The starting design is a nanobody modelled against a Pseudomonas immunity protein, with its CDR3 lying across the target's helices and its CDR2 beside the strands. All structures and binding outcomes here are computed; none is measured.

Target: MEAFECVSRSKSSTAKLEQAVRQENLRDLLSVLAIGLAFPSIDTLFGRYRFEVIARGELWRTYEELFREGVLAEGNAAVAIPGPNWEIPEFMIDKRYEE

Starting nanobody: QVQLQESGGGLVQPGGSLRLSCAASGSISSNNVRGWYRQAPGKQREPVAISYDDGGSGYAEPVKGRFTISRDNAQNKVYLQMNSLKPEDTAVYYCWLLDYDKMYYSWGQGTQVTVSS

Backbone model:
């Protein structure tokens, strides 16, 4: 008798976000995702669309490296904020996903 | 594209307050984050505050407890209330936007904040 309500995550994936998760450089993409999404949400996205980086331990390791290198900094919530070394990655500069 | 424009900067004495606004022209998806960073002359830019689409916020350590970010989604605006200002807060303040549904990023032109006696 358990009615599982589909618990909506605070952020949902779209075709463009899914495409970026599948194909973009892991470090570049994670630097963008981490300042908008908590790590469990990021882990879920990669679990659905790019499981190999989780299976290889690359996702968590890259996340930690971004903090160590000053690309990300701690925020008040469970999400990061841009650190002093944060730069917009090339795939966002070239507007690959804009019309 | 979304274009961002900051306003509300100016000259203020230490201990004073200012409120920055960031107006956006164009459509912003519901899955987004918006924020502020600042850059003083000759220094690296540094983060200030971030506003999440679910109402949460994050702050850099030097501004915690003094600055408050808020937003008005109906008007496509983000605000930064800056209280207890110090000379080290002197910088050009830029707003920025990440739209995760559209996978794009935008920065504004900046507004100068000067805190001086």
């Amino acid at each position: 008798m358990e009615a599982f309500e589909c618990v909506s995550r605070s952020k949902s994936s779209t075709a463009k976000l899914e495409q970026a998760v599948r194909q973009e450089n892991l470090r570049d993409l994670l630097s963008v995702l981490a300042i908008g999404l908590a790590f469990p949400s990021i882990d879920t996205l990669f679990g659905r669309y790019r499981f190999e980086v989780i299976a290889r331990g690359e996702l968590w390791r890259t996340y930690e490296e971004l903090f160590r290198e000053g690309v990300l900094a701690e925020g008040n919530a469970a999400v990061a904020i841009p650190g002093p070394n944060w730069e917009i990655p090339e795939f966002m500069i070239d507007k690959r996903y804009e019309e | 594209q979304v274009q961002l424009q900051e306003s509300g900067g100016g000259l203020v004495q230490p201990g004073g307050s200012l409120r920055l606004s960031c107006a956006a022209s164009g459509s912003i998806s519901s899955n987004n984050v918006r924020g502020w960073y600042r850059q003083a002359p000759g220094k690296q830019r540094e983060p200030v505050a971030i506003s999440y689409d679910d109402g949460g916020s994050g702050y850099a350590e030097p501004v915690k407890g003094r600055f408050t970010i808020s937003r008005d989604n109906a008007q496509n605006k983000v605000y930064l209330q800056m209280n207890s200002l110090k000379p080290e807060d002197t910088a050009v303040y830029y707003c920025w936007l990440l739209d995760y549904d559209k996978m794009y990023y935008s920065w504004g032109q900046g507004t100068q904040v000067t805190v001086s006696s």

Numbering is sequential along each chain, not by an antibody scheme. The binder's L98 and Y100 meet the target helix around V32, its M103 lies among target L17, A20 and M92, and its I50 and Y52 reach target I81 and V79, respectively. Each step makes replacements in the binder and compares the result with the parent, the best design so far.

## Step 1: Y52F

Binder Y52, in CDR2, rests against target V79. What Y52F does to predicted binding, relative to the parent, is reduce it. The phenylalanine keeps V79 and adds target G36 and I81, so the contacts do not explain the loss. The missing hydroxyl may matter in a way they do not show.

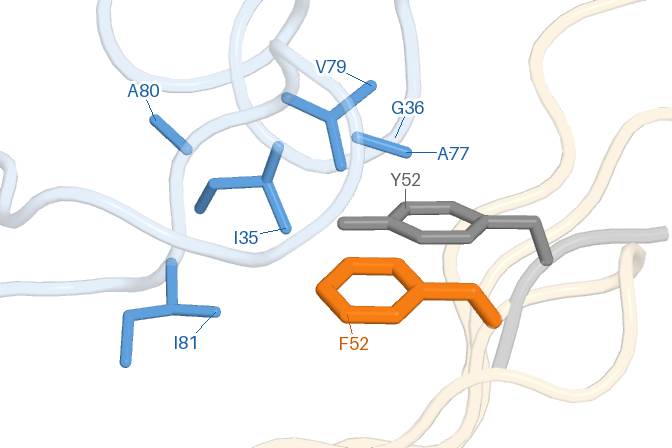
Y52F near target G36, V79 and I81, with the old side chain gray, the new one orange and target residues blue. Each close-up shows one of several predicted models, with close polar atoms joined by dashes; the description keeps to bonds found in a majority of the models.

## Step 2: S57Y + Y100V

In CDR2, S57 grazes target N76. In CDR3, Y100 lies against target V32, L33 and G36 and hydrogen-bonds to the backbone of V32 and G36. Introducing S57Y + Y100V is expected to lower binding. The variant cannot be placed reliably on the target. Valine lacks tyrosine's reach and hydroxyl, a plausible cause, though S57Y may contribute.

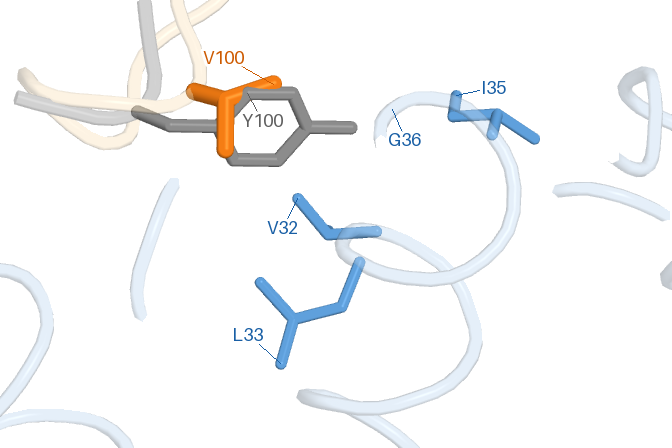
Y100V beside target V32, L33 and G36.

## Step 3: D101E

CDR3's D101 touches target T14 and hydrogen-bonds to it through its own backbone. So here is the prediction for D101E: it binds worse. Glutamate touches target S13 instead, and binder M103 loses target K16, although binder L98 gains target M92. The charge is unchanged, so the extra length may be unsettling the loop.

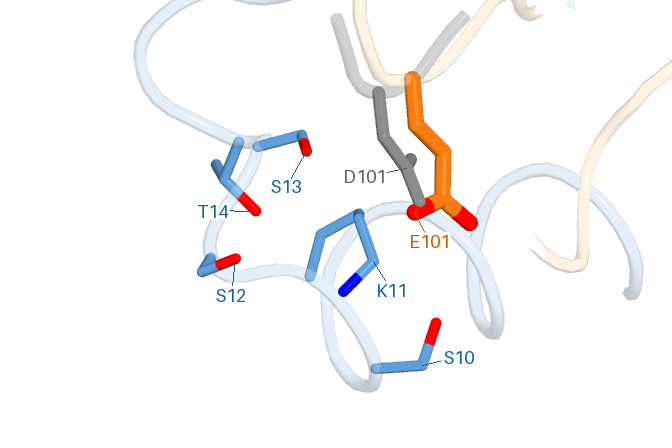
D101E beside target S13 and T14.

## Step 4: D54E

D54, in CDR2, has no lasting contact with the target. The binder carrying D54E roughly matches the parent in predicted binding. Glutamate finds no partner either, which probably explains the tolerance. A new hydrogen bond from binder Y52 to the backbone of target V79 brings no evident gain, and the parent stays.

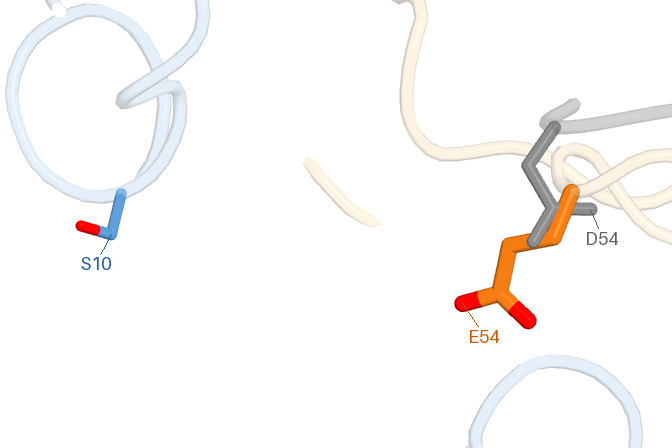
D54E with target S10.

## Step 5: I50R + Y104L

CDR2's I50 sits against target I35 and I81, and CDR3's Y104 against target E98. What this pair does to computed binding is reduce it sharply. No dependable binding geometry emerges. Putting charged arginine between hydrophobic side chains is likely to be costly, but its effect cannot be separated from losing the ring at 104.

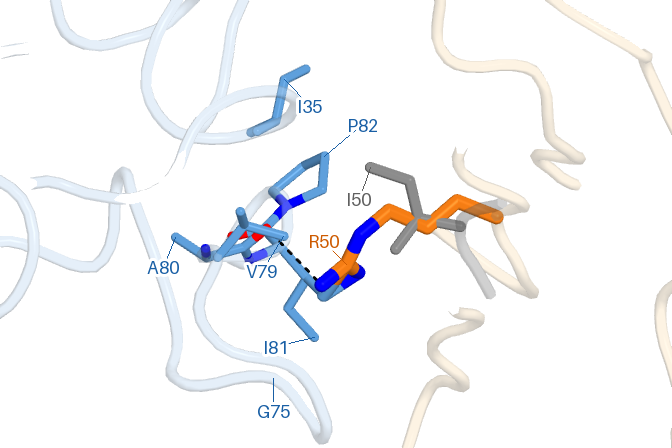
I50R near target I35 and I81.

## Step 6: Y100N

Y100, with its ring and hydrogen bonds on the target's V32–G36 stretch, now changes alone. Introducing Y100N is predicted to lower binding greatly. The binder's placement becomes uncertain. Asparagine can form hydrogen bonds, but it is probably too short to reach the same backbone groups, and it offers little nonpolar surface to V32 and L33.

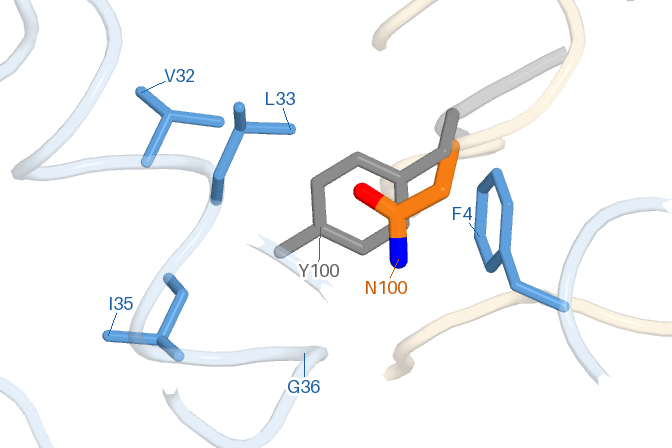
Y100N beside target V32, L33 and G36.

## Step 7: G58W + Y100D

G58, in CDR2, only brushes target N76 and I81, while Y100 holds the helix at target V32, L33 and G36. Here is the computed verdict on G58W + Y100D: it binds far worse. The complex has no trustworthy arrangement. Given step 6, short, charged aspartate at 100 could account for this alone, so we learn little about tryptophan at 58.

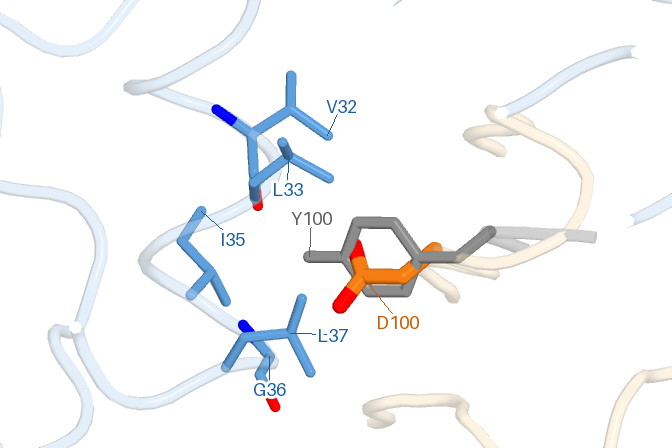
Y100D beside target V32, L33 and G36.

## Step 8: K102E

CDR3's K102 makes only glancing contact with target K16 and Y97. The binder carrying K102E outperforms the parent in predicted binding. Glutamate lies against K16 and forms a salt bridge with it. The likely reason is that two neighboring positive charges become an attracting pair. K102E is carried forward.

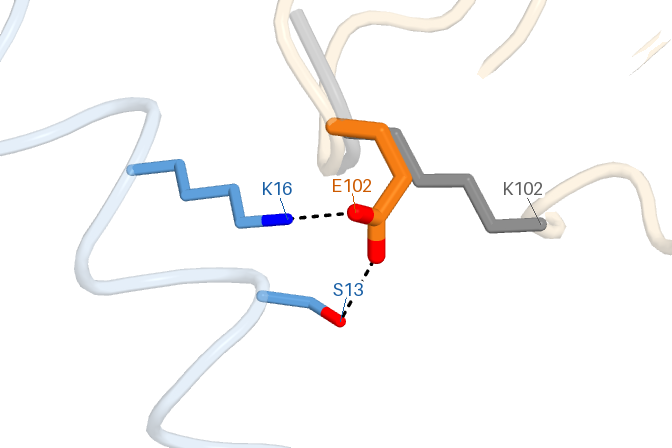
K102E near target S13 and K16.

## Step 9: Y100W + Y105V

Y100 binds the target's V32–G36 stretch. Y105, also in CDR3, contacts target W86, I88, M92 and I93, with a backbone-to-backbone hydrogen bond to M92. What these replacements do to modelled binding is weaken it.

Tryptophan keeps the helix contacts and adds target L37, but loses the hydrogen bonds. Valine keeps only I88 and M92, without the backbone bond. Either loss could be responsible, and new contacts from binder Y37, Y52 and W107 evidently do not compensate.

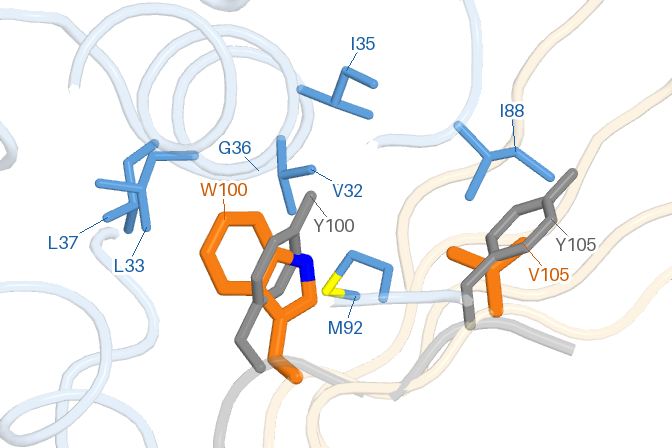
Y100W + Y105V with target V32, G36, L37, I88 and M92.

## Step 10: D101H

In the current parent, D101 touches target S13. Introducing D101H is expected to lower binding. Histidine still touches S13, but neighboring binder Y100 loses target V32 and L33, including its hydrogen bond to V32. Despite gains elsewhere, a larger residue at 101 seems to disturb the tyrosine next door.

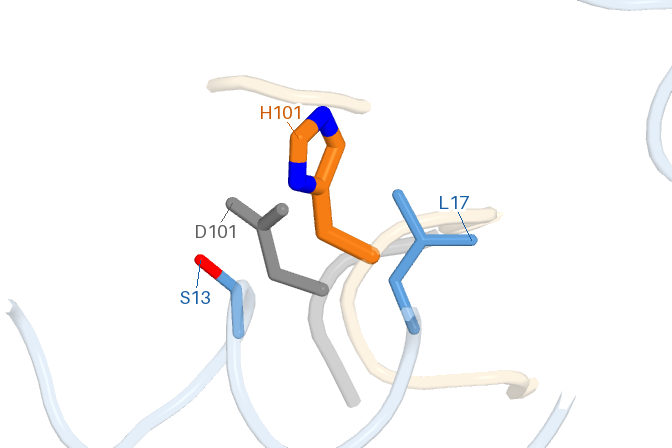
D101H near target S13 and L17.

## Step 11: N31F + S57A

N31, in CDR1, skims target L37, and S57 skims target N76. So here is the prediction for N31F + S57A: it binds better. Phenylalanine settles against target L17 and L37, alanine remains marginal at N76, and binder Y52 gains a hydrogen bond to the backbone of target A80. Covering the leucines with a ring is the likelier source of the gain, though neither replacement is tested alone. Both enter the parent.

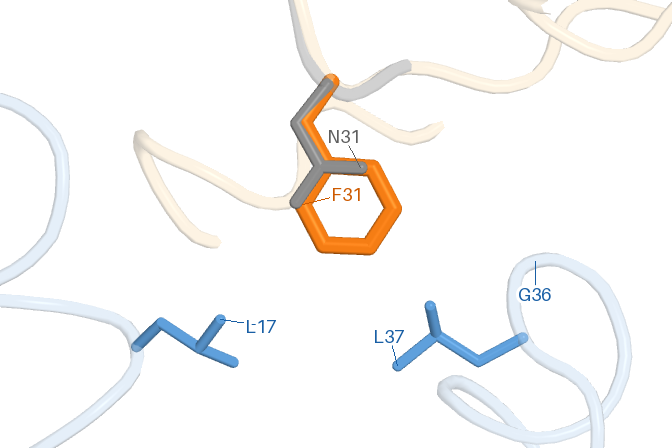
N31F near target L17 and L37.

## Step 12: G58Y + L98I

G58 has little contact with target N76 and I81, while CDR3's L98 leans on target V32 and I35. The binder carrying G58Y + L98I far outperforms the parent in predicted binding.

Tyrosine spreads over target G75, N76 and I81, and isoleucine keeps leucine's partners. Binder P47 loses target P82, and Y52 loses its bond to A80. Filling the space beside glycine is an appealing explanation, but isoleucine may also fit the helix better or stiffen the loop. Both replacements are kept.

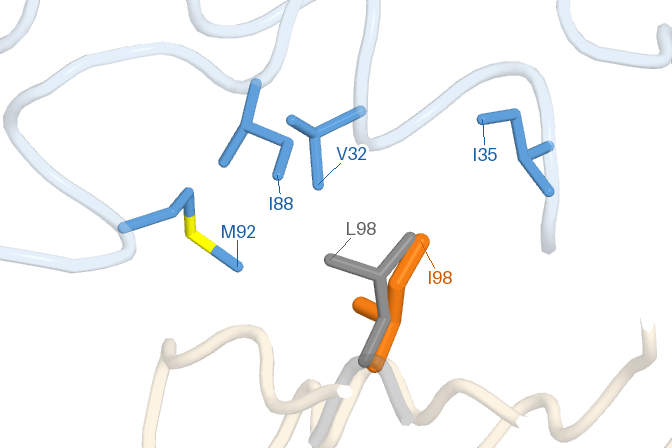
L98I beside target V32 and I35.

## Step 13: D101Q + Y105W

D101 touches target S13; Y105 lies against target W86, I88 and M92 and pairs with M92's backbone. What D101Q + Y105W does to predicted binding is reduce it.

The binder shifts on the target. Glutamine has no stable partner, and tryptophan moves among target A15, K16, L17, A20, F91, M92 and Y97, bonding backbone to backbone with A15. Binder W107 loses target I93. The larger ring may not fit the original site, but other replacements at 101 are unfavorable by themselves, so the cause remains open.

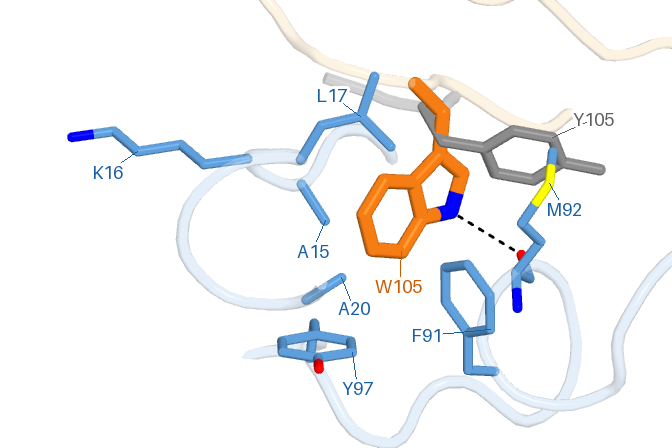
Y105W near target A15, L17, F91 and M92, with the old binder laid onto the new pose.

## Step 14: D101Y

D101, still against target S13, now changes alone. Introducing D101Y is predicted to lower binding severely. Tyrosine keeps S13 and adds target V7, while binder F31 reaches target A3. These added contacts do not explain the drop. Every replacement tried at 101 is larger than aspartate, which suggests that this part of the loop needs a compact residue.

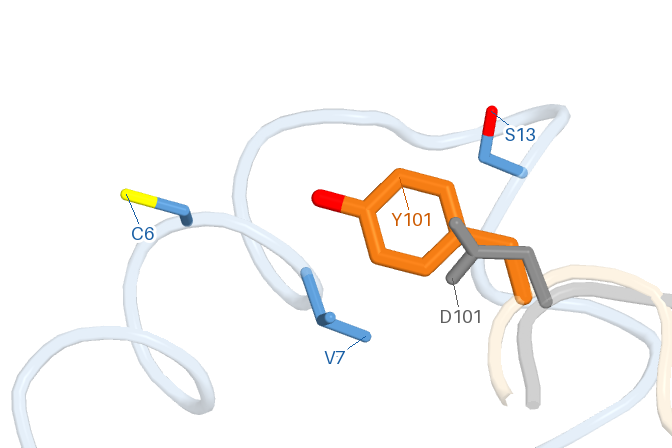
D101Y near target V7 and S13.

## Step 15: Y52D + Y105V

Y52 rests on target V79, and Y105 on target W86, I88 and M92. Here is the computed result for Y52D + Y105V: it binds much worse.

Aspartate makes no sustained contact, and nearby binder Y58 loses target G75 and I81. Valine keeps I88, M92 and the backbone bond but gives up W86. Binder V33, P47 and I50 gain contacts, yet removing both rings probably leaves too much hydrophobic surface uncovered. Their separate effects are unknown.

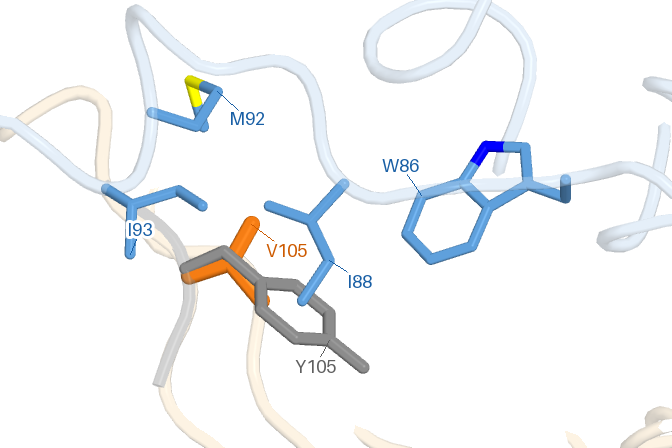
Y105V near target W86, I88 and M92.

## Step 16: Y100F + Y104F

Y100 retains its contacts and hydrogen bonds on the V32–G36 stretch, while Y104 now just grazes target M92. The binder carrying Y100F + Y104F underperforms the parent in modelled binding. F100 keeps V32, L33 and G36 but cannot make the hydrogen bonds, and F104 touches target E98. The missing hydroxyl at 100 is the likelier cause, consistent with step 9, though 104 changes too.

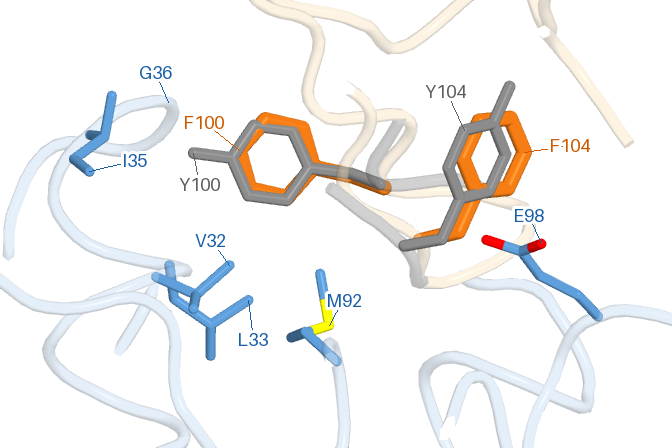
Y100F + Y104F with target V32, L33, G36, M92 and E98.

## What the target wants

The best design comes from step 12 and carries N31F + S57A + G58Y + L98I + K102E. It is predicted to bind far better than the starting design, with a confidently modelled interface.

Final nanobody: QVQLQESGGGLVQPGGSLRLSCAASGSISSFNVRGWYRQAPGKQREPVAISYDDGGAYYAEPVKGRFTISRDNAQNKVYLQMNSLKPEDTAVYYCWLIDYDEMYYSWGQGTQVTVSS

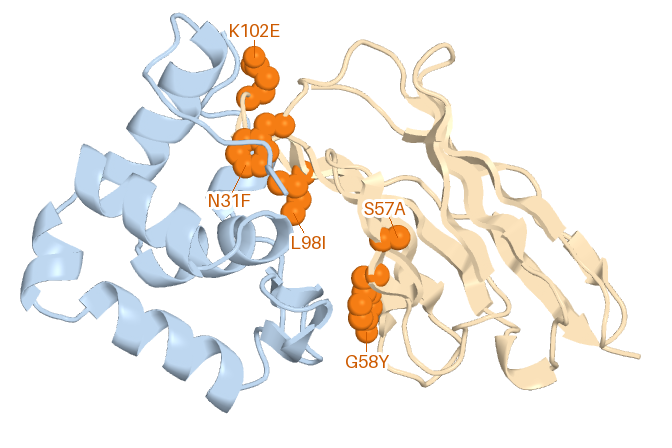
The whole final complex, with the target pale blue, the binder pale orange and side chains that differ from the start as orange spheres.

The predictions favor tyrosine at binder position 100, where a ring covers target V32 and L33 and a hydroxyl can reach the helix backbone. They favor an acid at 102, facing target K16, and compact aspartate at 101. Binder M103 stays among target L17, A20, F91 and M92, although no replacement tests it.

Around this center, the favored design covers hydrophobic patches. Binder F31 meets target L17 and L37, I98 meets V32 and I35, and Y105 meets W86, I88 and M92. On the strands, binder I50, Y52 and Y58 cover target V79 and I81, while the backbone of A57 hydrogen-bonds to target N76. Apart from Y52, the evidence for these choices comes from paired replacements.

The predictions argue against replacing Y100 or Y52, enlarging 101 and, less certainly, putting a charge at 50 or resizing Y105. Extra contacts alone do not ensure a predicted gain: the favored changes add matching charge or nonpolar cover while preserving the hydrogen bonds of Y100.